A nanobody against an archaeal UPF0033 protein

The starting design is a nanobody modelled against a UPF0033 domain-containing protein from a Candidatus Bathyarchaeota archaeon. All structures and outcomes here are computed predictions, and no binding was measured.

Target sequence, possibly a single domain: MSIKFEKIGEGHFLLEILGYTCPYPTLYTVKTLSKLSSGDLLEVVTDSRPSCETIPQTVEKKGYKVLGVTQIGKALWKMTIKI

Starting nanobody, numbered sequentially rather than by antibody convention: QVQLQESGGGLVQAGGSLRLSCAASGTTDGYLGDGWYRQAPGKEREFVATIFEGGRTKYADSVKGRFTISRDNAKNTVYLQMNSLKPEDTAVYYCAVERLDPRYPGGSVTYWGQGTQVTVSS

Co-folded model of the target and the binder:
């Protein structure tokens, strides 16, 4: 299990959440978004398939925009969220 | 899990400078940022400065232009450079580290140091 959060470019951040099950990837994503500024991009990488549905639903209800959800490997998904 | 060691406090005359250090040991998993807070006798702990992952900083209005927060990622250490010190800066200064952690409500936890005394005399 691991959580990594890092800046990958100007206004551009990566949150990697591996080995956690629902609802923990959603919880981490919401907390991280609360620390970011308007105009930032957050890429969320997780190995939790249910989180590919719950994260977009939850963050859009909170007023963030999900720009995409892609599978980037076996059991690995990336979501891009605009603040 | 995370242990914080503060240093650099002491007694200094008004107009002087001090540099506080806070070395963190343990895991860096879920790191979000560092902060400095202070508590004067009979007052509540107040925000002084934060540095977020990637270098973005924020300061309390009372210290802007006089205090600078910085971080050495290789040493896992945060600093507070305090210049132009005033008697009202007298307080115990605490460092803090925030981390993502699923065991805590809200998805994160803050670890606190034990504090270092800063006393500014006239």
């Amino acid at each position: 299990m691991s959580i990594k959060f890092e800046k990958i470019g100007e206004g551009h951040f990566l949150l990697e959440i591996l080995g956690y099950t629902c609802p923990y990837p959603t919880l981490y994503t919401v907390k991280t978004l609360s620390k970011l500024s308007s105009g930032d991009l957050l890429e969320v990488v997780t190995d939790s398939r249910p989180s590919c549905e719950t994260i977009p639903q939850t963050v859009e209800k909170k007023g963030y925009k999900v720009l995409g959800v892609t599978q980037i490997g076996k059991a690995l998904w990336k979501m891009t969220i605009k603040i | 899990q995370v242990q914080l060691q503060e240093s650099g406090g002491g007694l200094v005359q008004a107009g002087g400078s001090l540099r506080l250090s806070c070395a963190a040991s343990g895991t860096t998993d879920g790191y979000l940022g560092d902060g400095w807070y202070r508590q004067a006798p009979g007052k509540e702990r107040e925000f002084v400065a934060t540095i977020f992952e990637g270098g973005r900083t924020k300061y309390a209005d009372s210290v802007k232009g006089r205090f600078t927060i910085s971080r050495d990622n290789a040493k896992n250490t945060v600093y507070l450079q305090m210049n132009s010190l005033k008697p009202e800066d007298t307080a115990v200064y605490y460092c803090a580290v925030e981390r993502l952690d699923p065991r805590y409500p809200g998805g994160s936890v803050t670890y606190w140091g034990q504090g270092t005394q800063v006393t500014v005399s006239s």

The binder's CDR1 loop lies against the target strand carrying Ile3 and Phe5. CDR2 reaches from target Phe5 and Phe13 to Lys35, Ser37 and Asp40, while CDR3 covers the helical surface bearing Tyr24, Tyr28 and Lys31. Each trial alters the working design, meaning the best so far.

Problem 1. Binder Tyr31, in CDR1, only grazes target Phe5. How does Tyr31Ile compare with the working design in predicted affinity?

Solution. It falls short. Isoleucine also just brushes Phe5, but the binder shifts. It gains contacts with target Lys31, Tyr28 and Tyr20, while binder Gly30 loses its hydrogen bond to Ile3 and binder Phe52 leaves Phe5 and Phe13. The tyrosine may help position its loop.

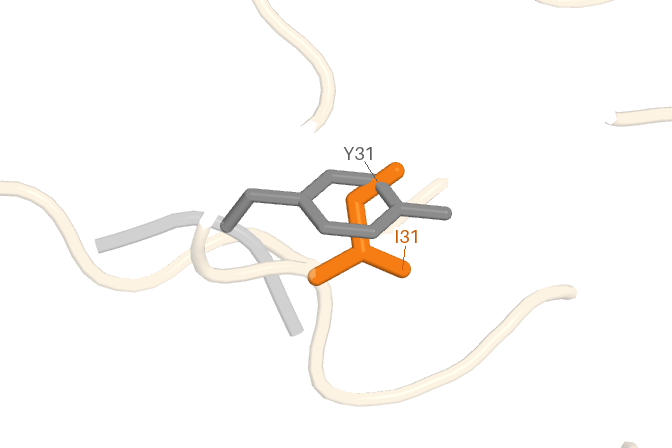
Tyr31Ile, with the old side chain gray and the new one orange; target residues, blue in other close-ups, are too distant to draw. Each close-up shows one of several predicted models, with close polar atoms joined by dashes; the text counts only contacts that most of the models share.

Problem 2. Binder Ser108, in CDR3, rests against target Lys31. True or false: Ser108Glu is predicted to cost binding.

Solution. True, and heavily: no reliable pose emerges. A nearby lysine might seem to invite glutamate, but the longer, charged side chain may not fit.

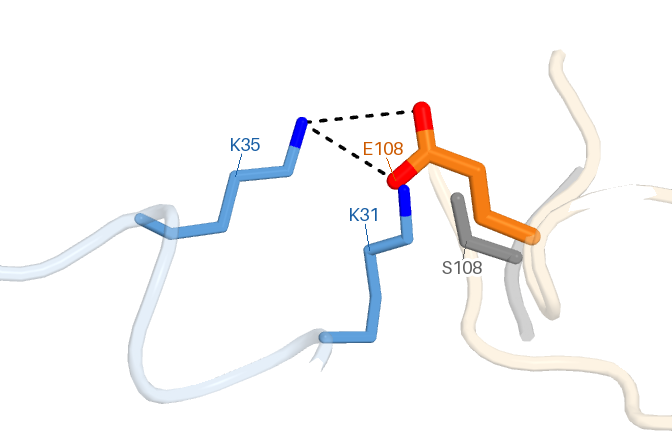
Ser108Glu with target Lys31 and Lys35.

Problem 3. Binder Gly30 shares a backbone hydrogen bond with target Ile3, and Gly54 in CDR2 skims target Lys7. Which way does Gly30Ser+Gly54Ala move predicted affinity?

Solution. Sharply downward, with the binder's placement uncertain. Glycine permits backbone shapes that other residues resist, but neither substitution can be singled out.

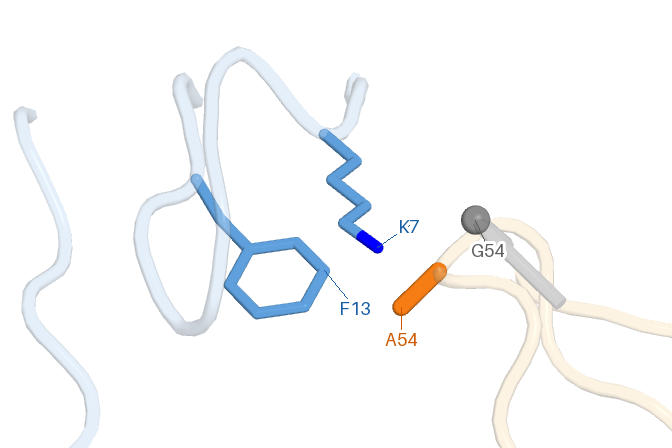
Gly54Ala laid onto the earlier pose, with target Lys7 and Phe13.

Problem 4. Binder Glu98, in CDR3, forms salt bridges with target Lys31 and Lys35. How does Glu98Ile stack up on predicted binding?

Solution. Far behind, without a dependable pose. Isoleucine probably leaves these positive charges without a partner.

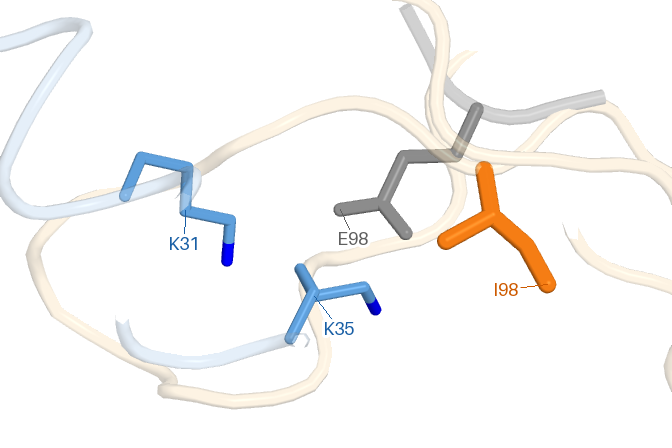
Glu98Ile laid onto the earlier pose, with target Lys31 and Lys35.

Problem 5. In CDR1, binder Thr28 has no steady target contact, and Gly30 bonds to the backbone of target Ile3. How does Thr28Ile+Gly30Asn compare in predicted affinity?

Solution. It outperforms the working design and replaces it. Ile28 makes no steady contact either, while Asn30 lies against Ile3 and hydrogen-bonds to the backbone of Ile3 and Phe5. The pose shifts: binder Leu32 meets target Lys31, Glu53 meets Phe13, and Gly54 bonds to the Lys35 backbone, while binder Phe52 leaves Phe5, Phe13 and Leu36. Asparagine's amide suits an exposed strand edge, though this trial cannot separate the substitutions.

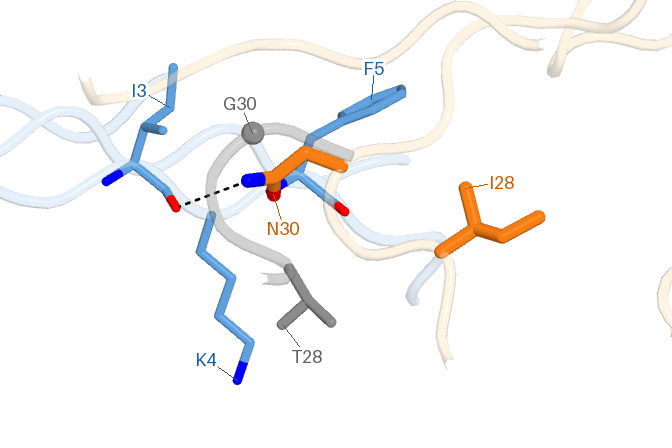
Thr28Ile+Gly30Asn with target Ile3, Lys4 and Phe5.

Problem 6. The backbone of binder Gly106, in CDR3, hydrogen-bonds to target Tyr28. True or false: Gly106Trp is predicted to weaken binding.

Solution. True, by a wide margin, and no trustworthy pose is found. The loop probably cannot accommodate such bulk so close to the helix.

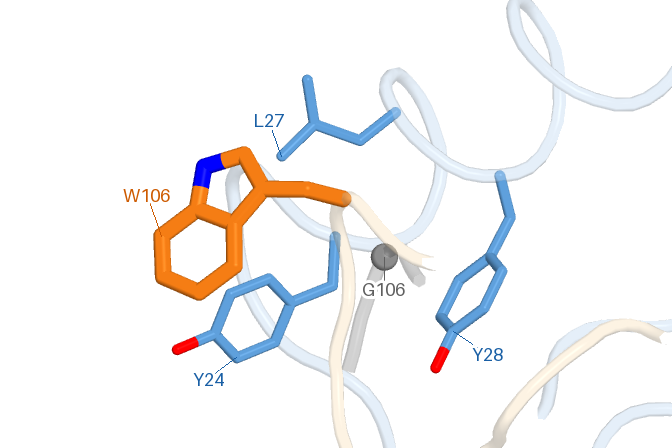
Gly106Trp with target Tyr24, Leu27 and Tyr28.

Problem 7. Binder Pro105, in CDR3, sits against target Tyr20 and Tyr24. Which way does Pro105Tyr shift predicted affinity?

Solution. Steeply downward. The new tyrosine finds no steady contact. Binder Pro102 now leans on target Tyr20 and Tyr28, but the backbone hydrogen bonds from binder positions 101, 102 and 104 to those tyrosines vanish. Proline's rigid ring likely holds the loop in shape.

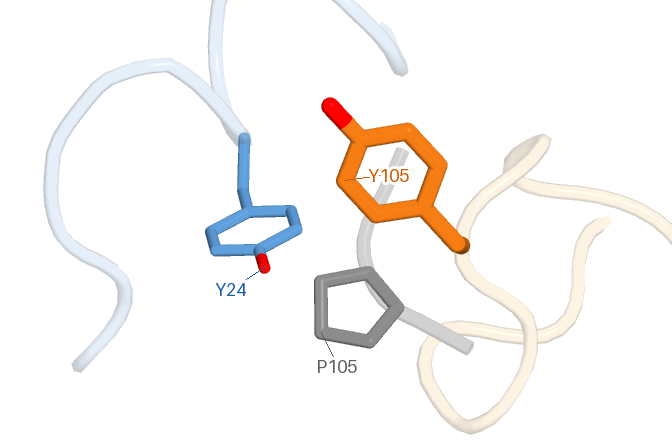
Pro105Tyr with target Tyr24, the old binder laid onto the new pose.

Problem 8. Binder Glu53, in CDR2, touches target Phe5 and Phe13. Where does Glu53Val stand on predicted binding?

Solution. Ahead, so it joins the working design. Valine nestles against Phe5 and Lys35, and binder Arg56 gains a hydrogen bond to the backbone of target Leu36. A small hydrophobic group probably suits this aromatic patch better than a charge.

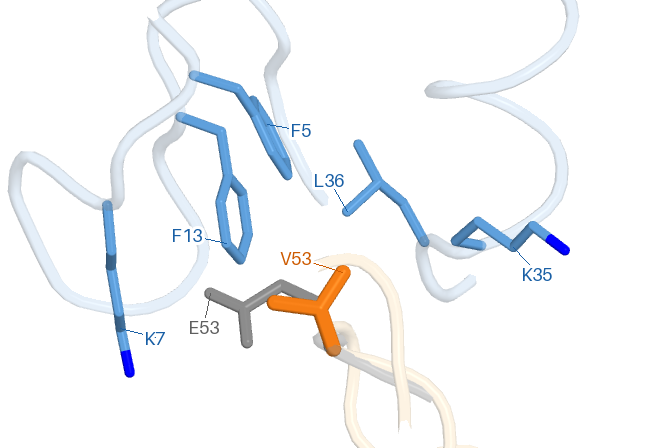
Glu53Val with target Phe5, Lys7, Phe13, Lys35 and Leu36.

Problem 9. In CDR3, binder Asp101 and Pro102 make backbone hydrogen bonds to target Tyr28 and Tyr20 respectively, and Pro102 touches Ile3. How does Asp101Tyr+Pro102Ile compare in predicted affinity?

Solution. It falls far short. Those contacts all persist, so they explain neither the loss nor which substitution causes it.

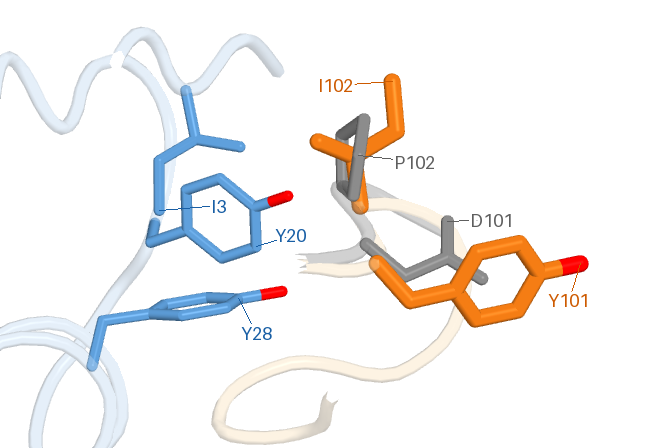
Asp101Tyr+Pro102Ile with target Ile3, Tyr20 and Tyr28.

Problem 10. Binder Gly106 bonds through its backbone to target Tyr28. True or false: Gly106Ile is expected to cost binding.

Solution. True. Isoleucine loses that bond and only grazes target Lys31, and binder Arg56 loses its bond to Leu36. As with tryptophan, added bulk probably disturbs the loop.

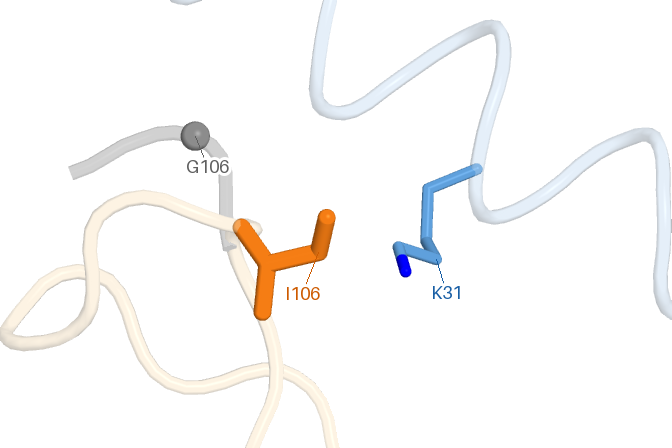
Gly106Ile with target Lys31, the old binder laid onto the new pose.

Problem 11. Binder Asn30 lies against target Ile3 and Phe5 and hydrogen-bonds to their backbone. In which direction does Asn30Thr shift predicted affinity?

Solution. Far downward. Threonine still touches Ile3 but loses the hydrogen bonds, and binder Arg56 lets go of Leu36. A short hydroxyl side chain apparently cannot replace the amide, which can both donate and accept bonds along the strand.

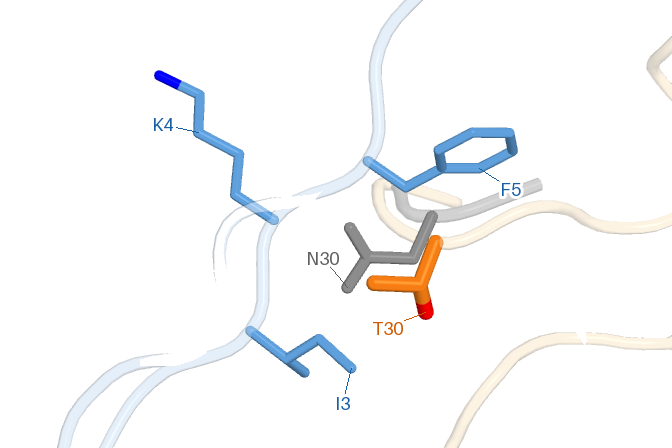
Asn30Thr with target Ile3, Lys4 and Phe5.

Problem 12. Binder Gly106 has its backbone bond to target Tyr28. How does Gly106Leu stack up on predicted binding?

Solution. Behind. Leucine gives up the bond and just brushes target Lys31, although binder Ser108 gains a hydrogen bond to that lysine. Every replacement tried here is bulky, suggesting that the site needs glycine's smallness or flexibility.

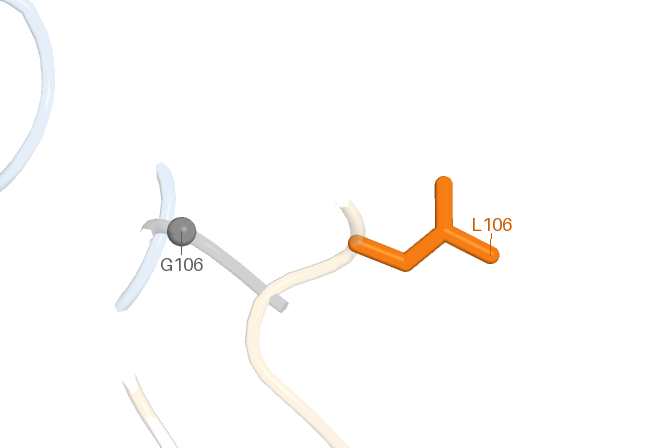
Gly106Leu, the old binder laid onto the new pose, with no target residue close enough to draw.

Problem 13. Binder Tyr104, in CDR3, bonds through its backbone to target Tyr28, and Ser108 touches target Lys31. How does Tyr104Phe+Ser108Thr compare in predicted affinity?

Solution. It matches the working design closely and is not carried forward. Both positions keep their contacts, though binder Leu32 and Leu100 slip off Lys31. These conservative substitutions seem tolerable together.

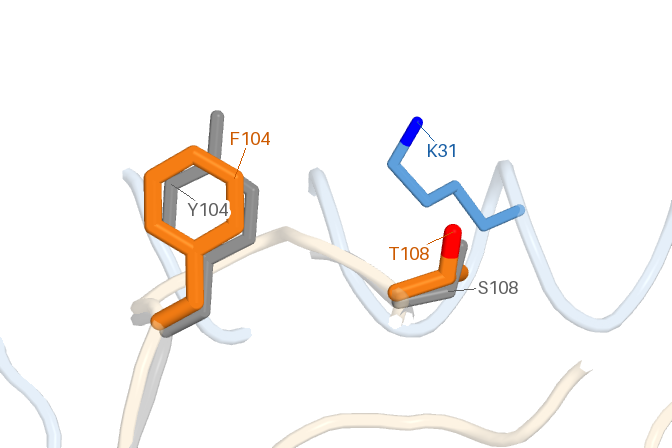
Tyr104Phe+Ser108Thr with target Lys31.

Problem 14. Binder Leu100, in CDR3, nestles among target Ile3, Phe5, Tyr28 and Lys31. True or false: Leu100Asp is predicted to cost binding.

Solution. True, severely, and the binder has no credible placement. Aspartate would likely bury a charge in this largely hydrophobic pocket between strand and helix.

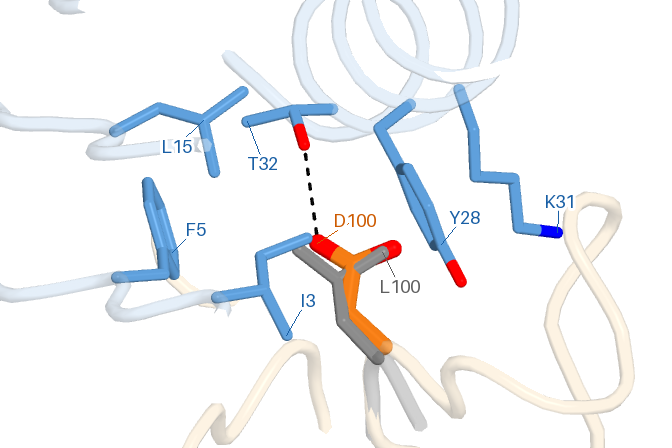
Leu100Asp with target Ile3, Phe5, Leu15, Tyr28, Lys31 and Thr32.

Problem 15. Binder Tyr104 meets target Tyr28 through a backbone hydrogen bond. Which way does Tyr104Ile shift predicted affinity?

Solution. Upward, and it enters the working design. The bond remains and nothing new appears, so the contacts do not explain the gain. Isoleucine may favor a useful loop shape.

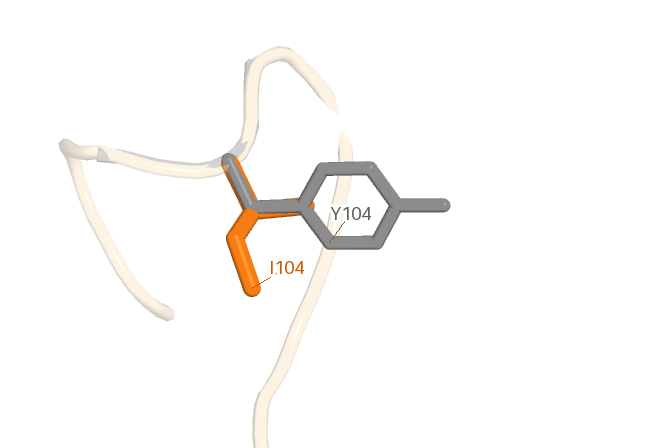
Tyr104Ile, with no target residue close enough to draw.

Problem 16. Binder Asp101 also bonds through its backbone to target Tyr28. Where does Asp101Val stand on predicted binding?

Solution. Behind, so the working design stays. The unchanged bond offers no explanation, though aspartate may support the loop's own structure.

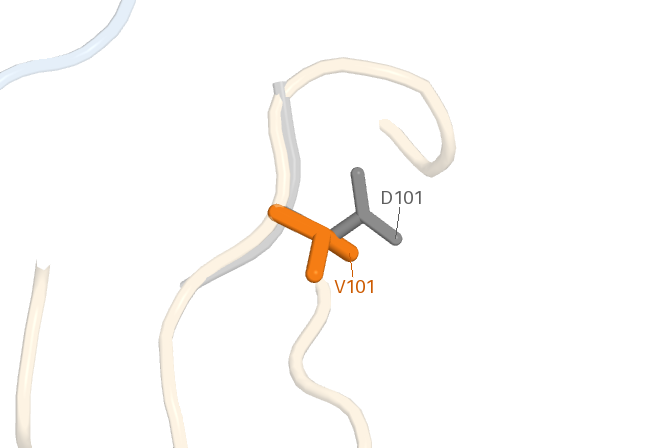
Asp101Val, with no target residue close enough to draw.

The best design overall carries Thr28Ile+Gly30Asn+Glu53Val+Tyr104Ile. Its interface is confidently modelled, and it is predicted to bind far better than the start.

Final sequence: QVQLQESGGGLVQAGGSLRLSCAASGTIDNYLGDGWYRQAPGKEREFVATIFVGGRTKYADSVKGRFTISRDNAKNTVYLQMNSLKPEDTAVYYCAVERLDPRIPGGSVTYWGQGTQVTVSS

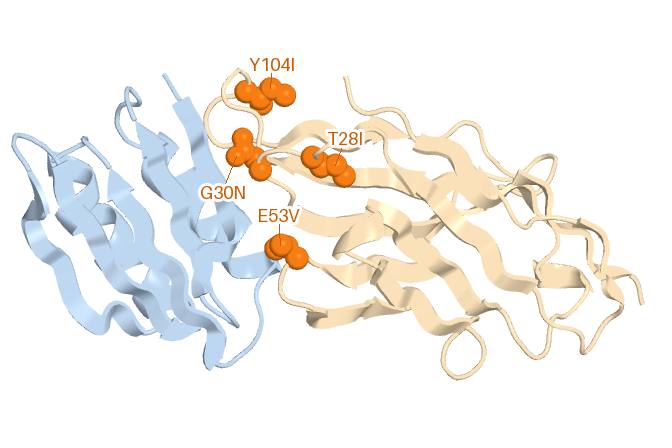
The final complex, target pale blue and binder pale orange, with side chains that differ from the start as orange spheres.

For this target, the predictions favor a binder that spans strand and helix. Binder position 30 suits asparagine, bonding to the backbone of target Ile3 and Phe5. Hydrophobic side chains belong beside target Phe5, with leucine at binder position 100 and valine at 53, while acidic Glu98 pairs with target Lys35. CDR3 presents its backbone to target Tyr20 and Tyr28 and does best with Asp101, Pro102, Ile104, Pro105 and Gly106, although Pro102 was never changed alone. The predictions argue against charge at binder positions 53, 100 and 108, threonine at 30, bulk at 105 and 106, and hydrophobic replacements for Glu98 or Asp101.